Side-chain swaps in a minibinder for ribosome-binding factor A

The target is ribosome-binding factor A from Candidatus Hakubella thermalkaliphila.

Target sequence: MVRVKSIRVQRLEETIKEELSQLLHQKIKDPRIGFVTITDVELSPDLRRAVIFITIMGDDEEKEKTMAGLKSALGFLRGELDQRLKLKCSPALEFNLDRSIDKGLRIASLLKEIDRE

Starting binder sequence: SDEEVEEVIKEARKVLRKLKDKAEKDEELGKKYVRLLLHLRNFLKNARQDKEVIKEAYKKFVKRLKDIDDSDVKEILRLLKKLVEIV

Every structure and effect on binding described here is computed rather than measured.

The first design makes two swaps in the binder, Leu16Tyr in helix 1 and Lys31His in helix 2. Leu16 rests against target Ile114, while Lys31 only grazes target Ile107. Predicted affinity decreases sharply, so the starting design remains the running best. Tyr16 keeps Ile114 and hydrogen-bonds to target Asp115, and His31 meets target Gly104. However, other binder residues lose packing against target Leu110 and Leu111, which may outweigh these gains.

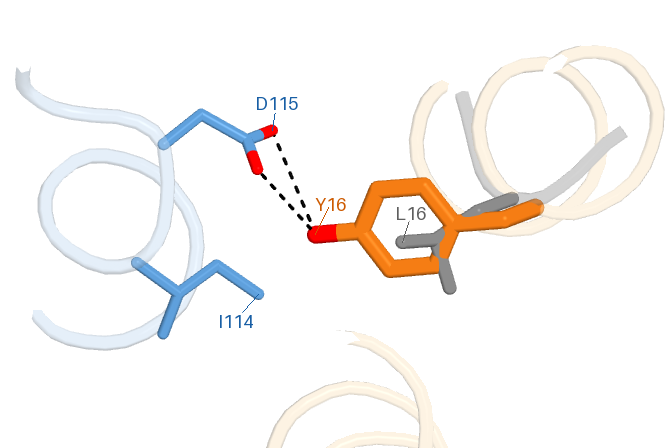
Leu16Tyr beside target Ile114 and Asp115, with the old side chain gray, the new one orange and target residues blue. These views use one predicted model apiece and draw its polar contacts as dashes; the text counts only contacts that most of the models share.

Phe61Leu replaces a helix 3 ring that lies against target Phe35 and Met57. The swap is predicted to be tolerated, with no clear gain, and is not kept. Leu61 holds only Met57, but binder Ala57 now touches Phe35, perhaps making up the difference.

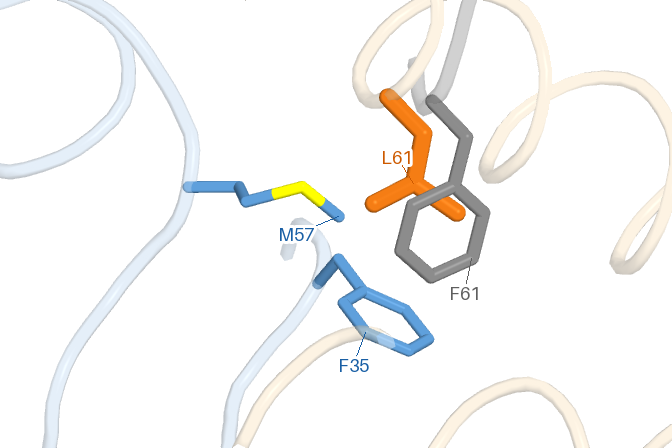
Phe61Leu with target Phe35 and Met57.

Asn42Thr changes a helix 2 residue that hydrogen-bonds to target His25, Thr37 and the backbone of Val36. It is predicted to improve binding and becomes the running best. Of those bonds, Thr42 keeps only the one to Thr37, but it still packs against His25 and Thr37 and adds target Phe35. Threonine offers both a hydroxyl and a methyl group, which probably suits this partly polar, partly aromatic patch.

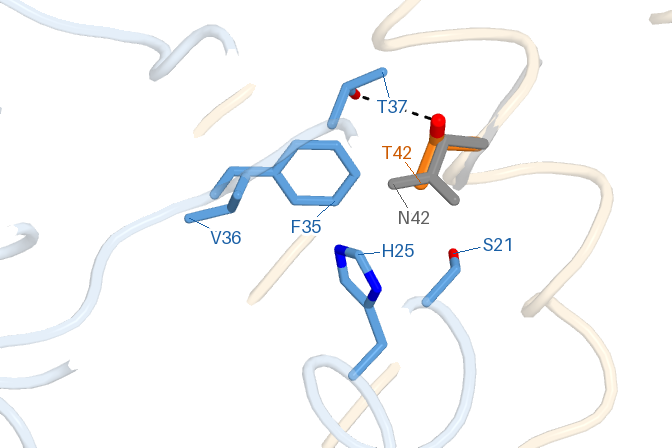
Asn42Thr among target His25, Phe35, Val36 and Thr37.

Thr42Ile replaces that threonine, with its bond to target Thr37, by a larger, nonpolar side chain. The design underperforms badly in silico, and threonine stays. Ile42 finds no lasting contact, while binder Phe43 loses target Phe35 and binder Asn46 loses target His25. The site seems to need a compact hydrogen-bonding residue, a description both asparagine and threonine meet.

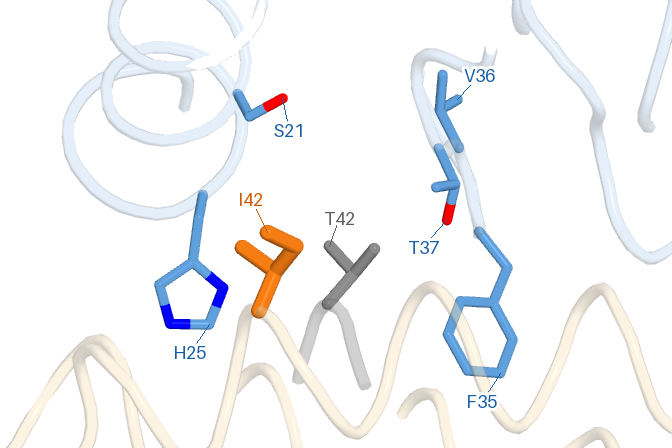
Thr42Ile among target His25, Phe35, Val36 and Thr37.

The next design pairs Leu16Ala with Arg35His. Leu16 touches target Ile114, and Arg35, in helix 2, lies against target Ile101 and forms a salt bridge with Asp102. The pair is predicted to be very damaging and is dropped. Ala16 has no stable contact, and His35 keeps Ile101 without the salt bridge. Lost hydrophobic packing, lost charge pairing or both could be responsible.

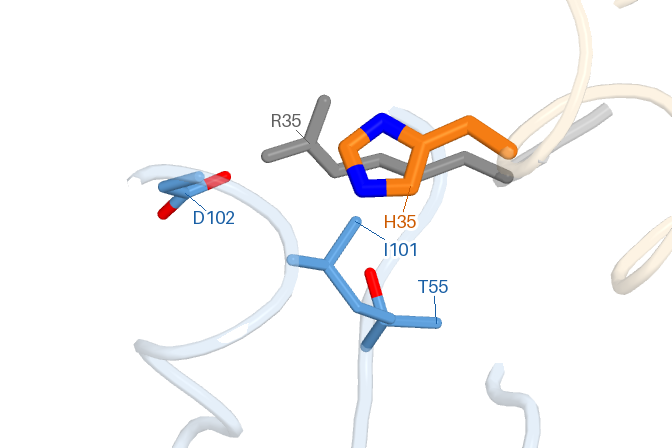
Arg35His near target Thr55, Ile101 and Asp102.

Leu38Tyr enlarges a helix 2 side chain that touches target Leu110. Predicted affinity decreases steeply, so leucine is retained. Tyr38 reaches target Thr37 and Thr39 and hydrogen-bonds to target Lys17 and Glu113, yet binder Thr42 loses its bond to Thr37 and its contact with target Phe35. The ring apparently gains its contacts at the expense of a valuable neighbour one helical turn away.

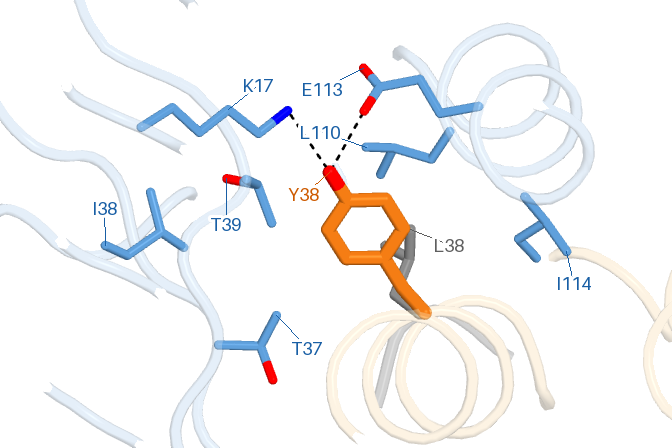
Leu38Tyr with target Lys17, Thr37, Thr39, Leu110 and Glu113.

Arg41Lys comes with Arg64Val. Arg41, in helix 2, packs along the target's C-terminal end and hydrogen-bonds to the backbone of Glu113 and Arg116. Arg64, in helix 3, touches target Met57 and Gly58. Predicted affinity is essentially unchanged, and neither swap is kept. Lys41 preserves both backbone bonds and Val64 still meets Met57, suggesting that the essential interactions survive.

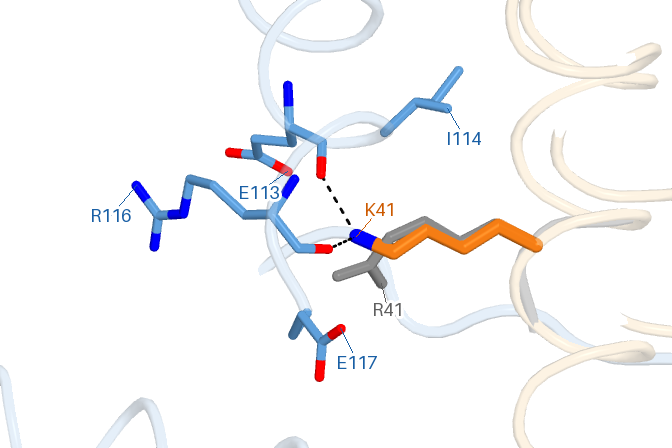
Arg41Lys beside target Glu113, Ile114, Arg116 and Glu117.

Leu38Val and Phe43Leu shrink two helix 2 residues that touch target Leu110 and Phe35, respectively. Together they are predicted to impair binding, and the running best stands. Val38 contacts target Thr37 instead of Leu110, while Leu43 stays on Phe35. Valine may be too short to reach Leu110, though losing the aromatic ring at position 43 could also matter.

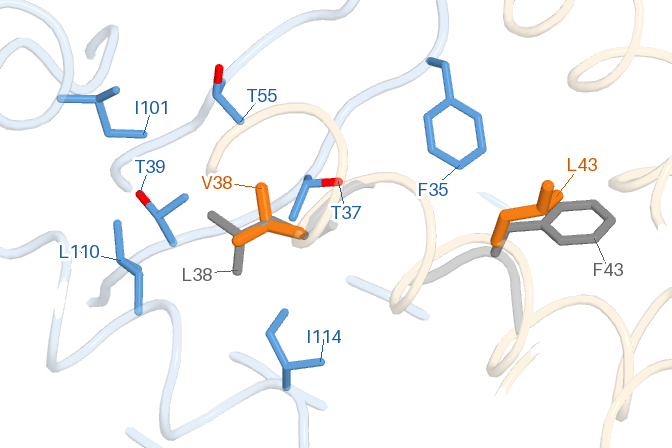
Leu38Val and Phe43Leu with target Phe35, Thr37 and Leu110.

Asn46Tyr alters a helix 2 residue whose only partner in the running best is target His25. This design outperforms in silico, and the swap is carried forward alongside Thr42. Tyr46 lies across target Ser21, Gln22 and His25, hydrogen-bonds to Glu18 and, through its own backbone, bonds to Gln26. A broad ring with a polar tip likely covers this polar target helix better than a short amide can.

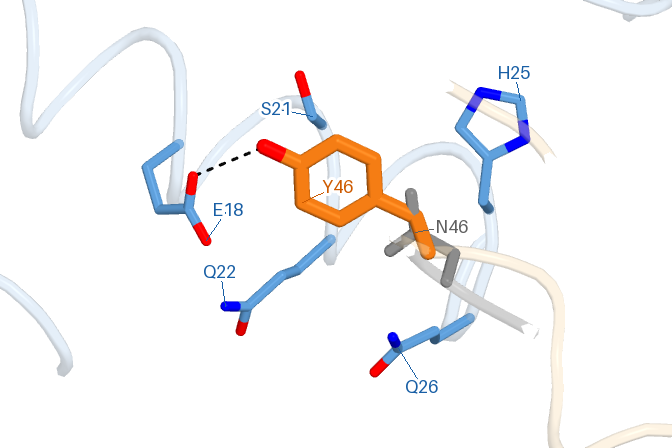
Asn46Tyr with target Glu18, Ser21, Gln22, His25 and Gln26.

Lys31Phe replaces the lysine that brushes target Ile107. The swap is predicted to be tolerated but is not adopted. Phe31 settles against target Gly104, while binder Val34 trades target Ile101 for Leu110. Position 31 probably sits at the rim of the interface, where extra hydrophobic surface earns little.

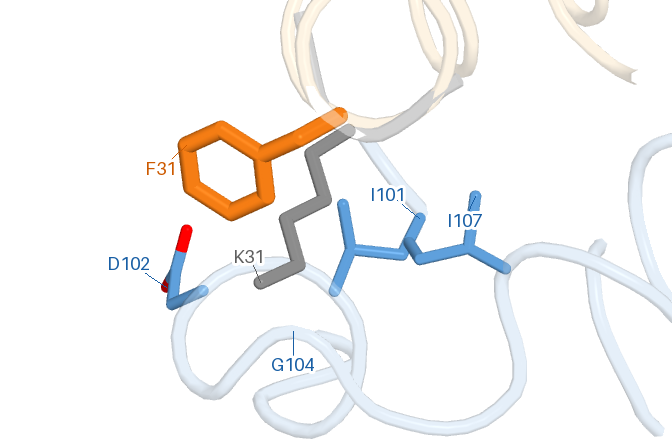
Lys31Phe near target Ile101, Gly104 and Ile107.

Lys45His is combined with Phe61Tyr. Lys45, in helix 2, forms a salt bridge with target Glu18 and bonds to the backbone of target Glu117, while Phe61 touches target Phe35 and Met57. The design is predicted to impair binding severely and is set aside. Tyr61 keeps both partners, but His45 merely skims Glu117, and binder Thr42 loses some packing. Losing the lysine's charge and reach is the likelier cause, although neither swap is tested alone.

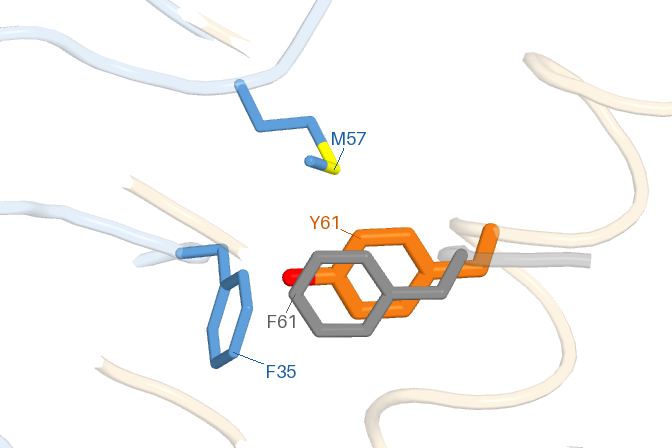
Phe61Tyr with target Phe35 and Met57.

Gln49Tyr and Arg64Leu change a loop residue with no lasting target contact and a helix 3 residue resting on target Met57. Predicted affinity increases, and both swaps join the running best. Tyr49 makes glancing contact with target Gln26, and Leu64 stays on Met57. Elsewhere, binder Arg41 gains a bond to the backbone of target Ile114, while binder Asp50 loses a salt bridge to target Lys29 and binder Phe61 leaves target Phe35. Leucine may suit the nonpolar methionine, but these mixed changes do not clearly explain the gain or assign it to either swap.

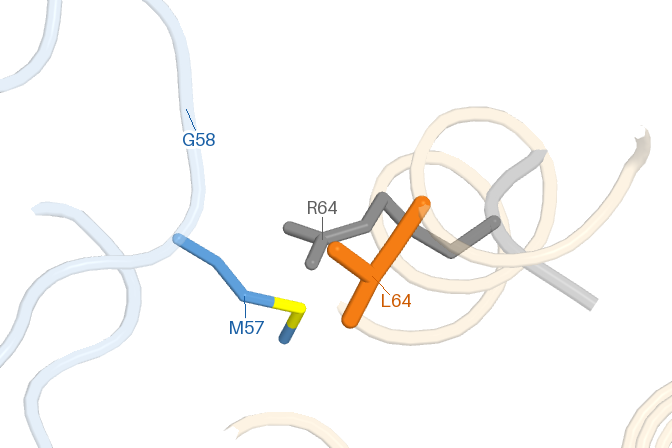
Arg64Leu beside target Met57 and Gly58.

Phe61Met puts a flexible chain in place of the ring, which now touches only target Met57. It is predicted to be highly damaging, so phenylalanine stays. Met61 hardly reaches Met57, and binder Arg41 loses its bond to the backbone of target Glu113. Since leucine holds Met57 and is tolerated in an earlier design, firm packing may matter more here than aromaticity.

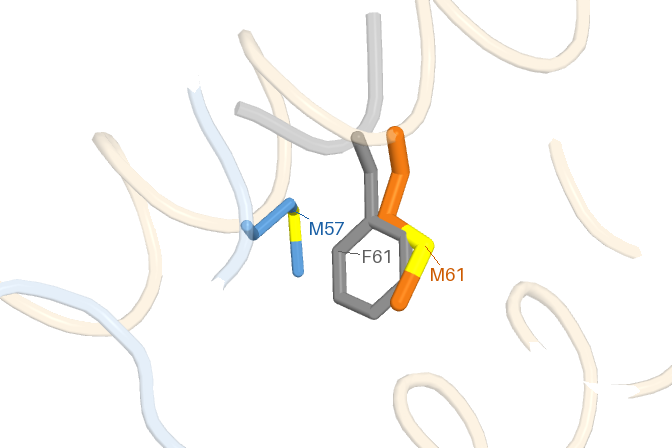
Phe61Met beside target Met57.

Lys20Met removes the charge from a helix 1 residue that packs against target Ile114 and Asp115 and forms a salt bridge with the latter. The design underperforms by a wide margin in silico and is discarded. Met20 touches target Leu110, Leu111 and Ile114, but the salt bridge is gone, and binder Ala23 and Val34 both lose Leu111. Methionine seems to give up a useful charge pair only to compete for surface its neighbours already cover.

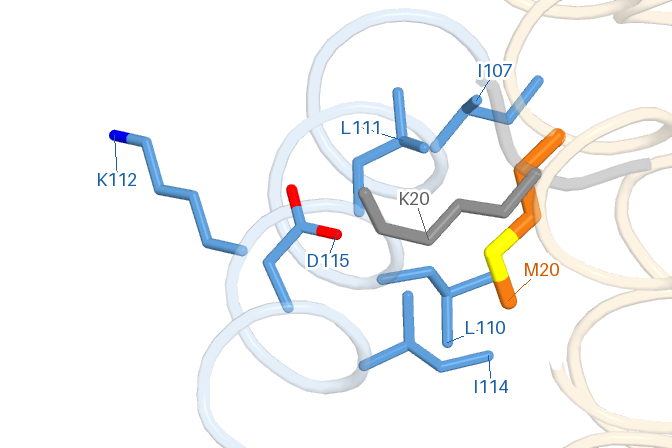
Lys20Met with target Leu110, Leu111, Ile114 and Asp115.

Arg41Asp and Tyr46Lys are made together. Arg41 bonds to the backbone of target Glu113, Ile114 and Arg116, and Tyr46 spans the target helix from Glu18 to Gln26. Predicted affinity decreases greatly, and neither is kept. Asp41 loses the backbone bonds and places a negative charge near target Asp115, while Lys46 only brushes target Leu24, His25 and Gly34. Charge repulsion, lost hydrogen bonds and the missing ring could all contribute.

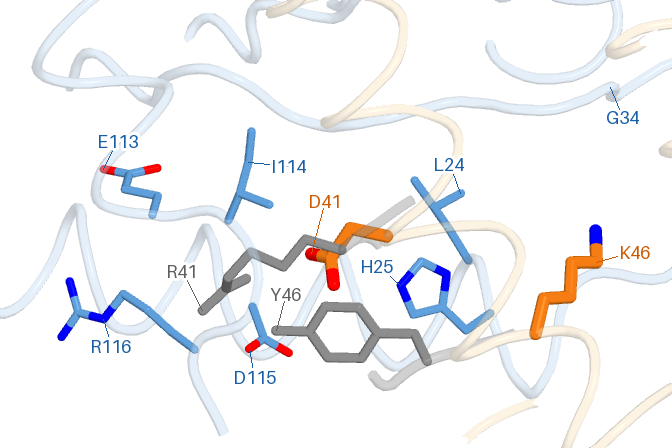
Arg41Asp and Tyr46Lys with target His25, Glu113, Ile114, Asp115 and Arg116.

Val34Tyr changes a helix 2 residue nestled among target Ile101, Ile107, Leu110 and Leu111. The swap is predicted to impair binding heavily, and valine remains. Tyr34 keeps the isoleucines but loses the leucines, and binder Arg41 loses its bond to target Ile114. This hydrophobic cluster probably lacks room for a long ring with a polar end.

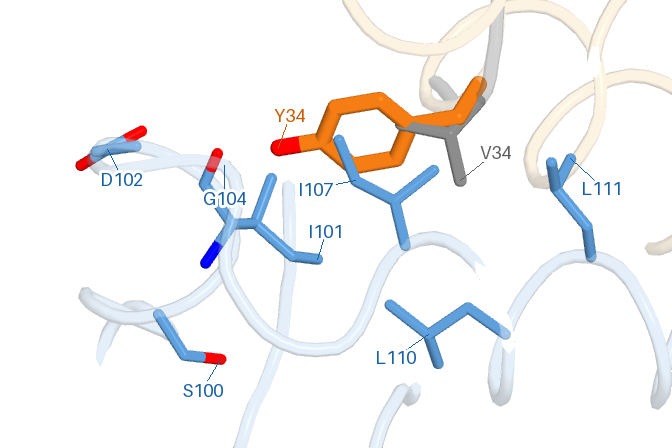
Val34Tyr among target Ile101, Ile107, Leu110 and Leu111.

Another design combines Leu38Phe with Leu64Val. Leu38 now touches target Leu110 and Ile114, and Leu64 touches target Met57. The combination is predicted to be strongly damaging and is not carried forward. Val64 keeps Met57, whereas Phe38 leaves Ile114 and spreads onto target Thr37, Thr39 and Glu113. Binder Arg41 and Lys45 also lose hydrogen bonding to the target backbone. The resemblance to Leu38Tyr suggests excess bulk at position 38, though a cost from Val64 cannot be excluded.

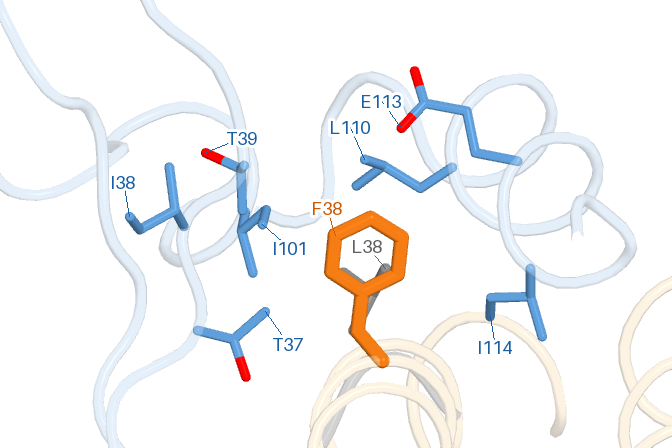
Leu38Phe with target Thr37, Thr39, Leu110, Glu113 and Ile114.

Ala12Gly trims a helix 1 residue that has no regular partner on the target. Predicted affinity stays about level, and the running best is unchanged. Gly12 has no partner either. Glycine tends to destabilize helices, but no clear penalty appears here.

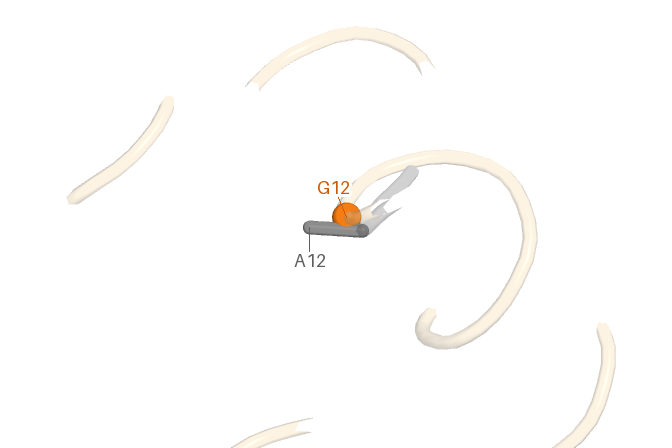
Ala12Gly, with no target residue near enough to draw.

Lys45Pro replaces the lysine that links target Glu18 and the backbone of Glu117. The design markedly underperforms in silico, and lysine is retained. Pro45 makes no persistent contact, and binder Arg41 lets go of target Arg116. As with histidine here, the salt bridge disappears, and proline may also distort helix 2 because it cannot donate a backbone hydrogen bond.

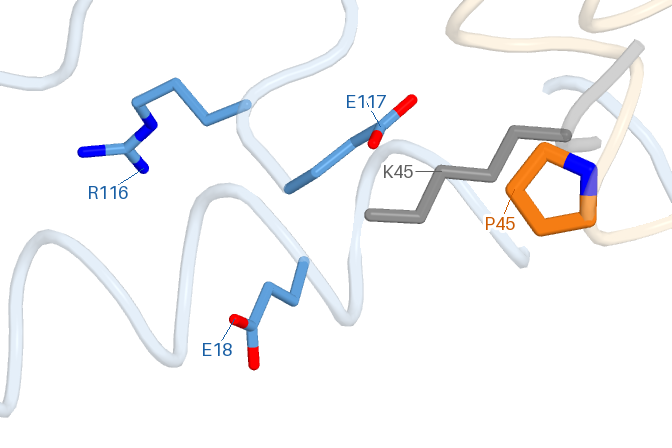
Lys45Pro near target Glu18, Arg116 and Glu117.

The best design overall carries Asn42Thr, Asn46Tyr, Gln49Tyr and Arg64Leu. It far outperforms the starting design in silico, and its interface is modelled with confidence.

Final binder sequence: SDEEVEEVIKEARKVLRKLKDKAEKDEELGKKYVRLLLHLRTFLKYARYDKEVIKEAYKKFVKLLKDIDDSDVKEILRLLKKLVEIV

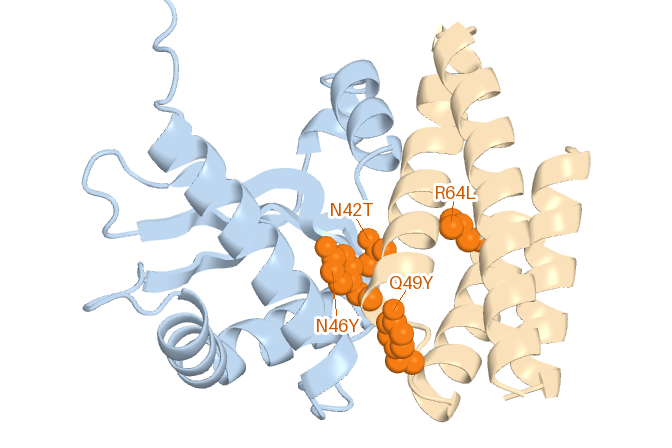
The final complex, with the target pale blue, the binder pale orange and side chains that differ from the start as orange spheres.

The predictions favor a binder whose helix 2 carries most of the interface with closely fitted side chains. Binder Val34 and Leu38 suit the hydrophobic surface formed by target Ile101, Ile107, Leu110, Leu111 and Ile114. Position 42 favors a small hydrogen-bonding residue, with threonine the best of those tried against target Thr37 and Phe35, and position 46 favors tyrosine along the target helix around His25. Long, positively charged side chains appear to suit binder positions 20, 41 and 45, where they meet target Asp115, the target's C-terminal backbone and target Glu18, respectively.

Around this core, the models support nonpolar packing from binder Leu16 onto target Ile114, from binder Phe43 onto target Phe35, and from binder Phe61 and Leu64 onto target Met57, along with a salt bridge from binder Arg35 to target Asp102. The evidence for positions 16, 35, 41, 43, 49 and 64 comes only from paired swaps, and binder His39, which bonds to target Thr37, is never varied. The predictions disfavor aromatic bulk at binder positions 34 and 38, isoleucine at 42, proline at 45, methionine at 61 and removal of the positive charges that engage the target. Above all, they favor new contacts that leave the key interactions of neighbouring residues intact.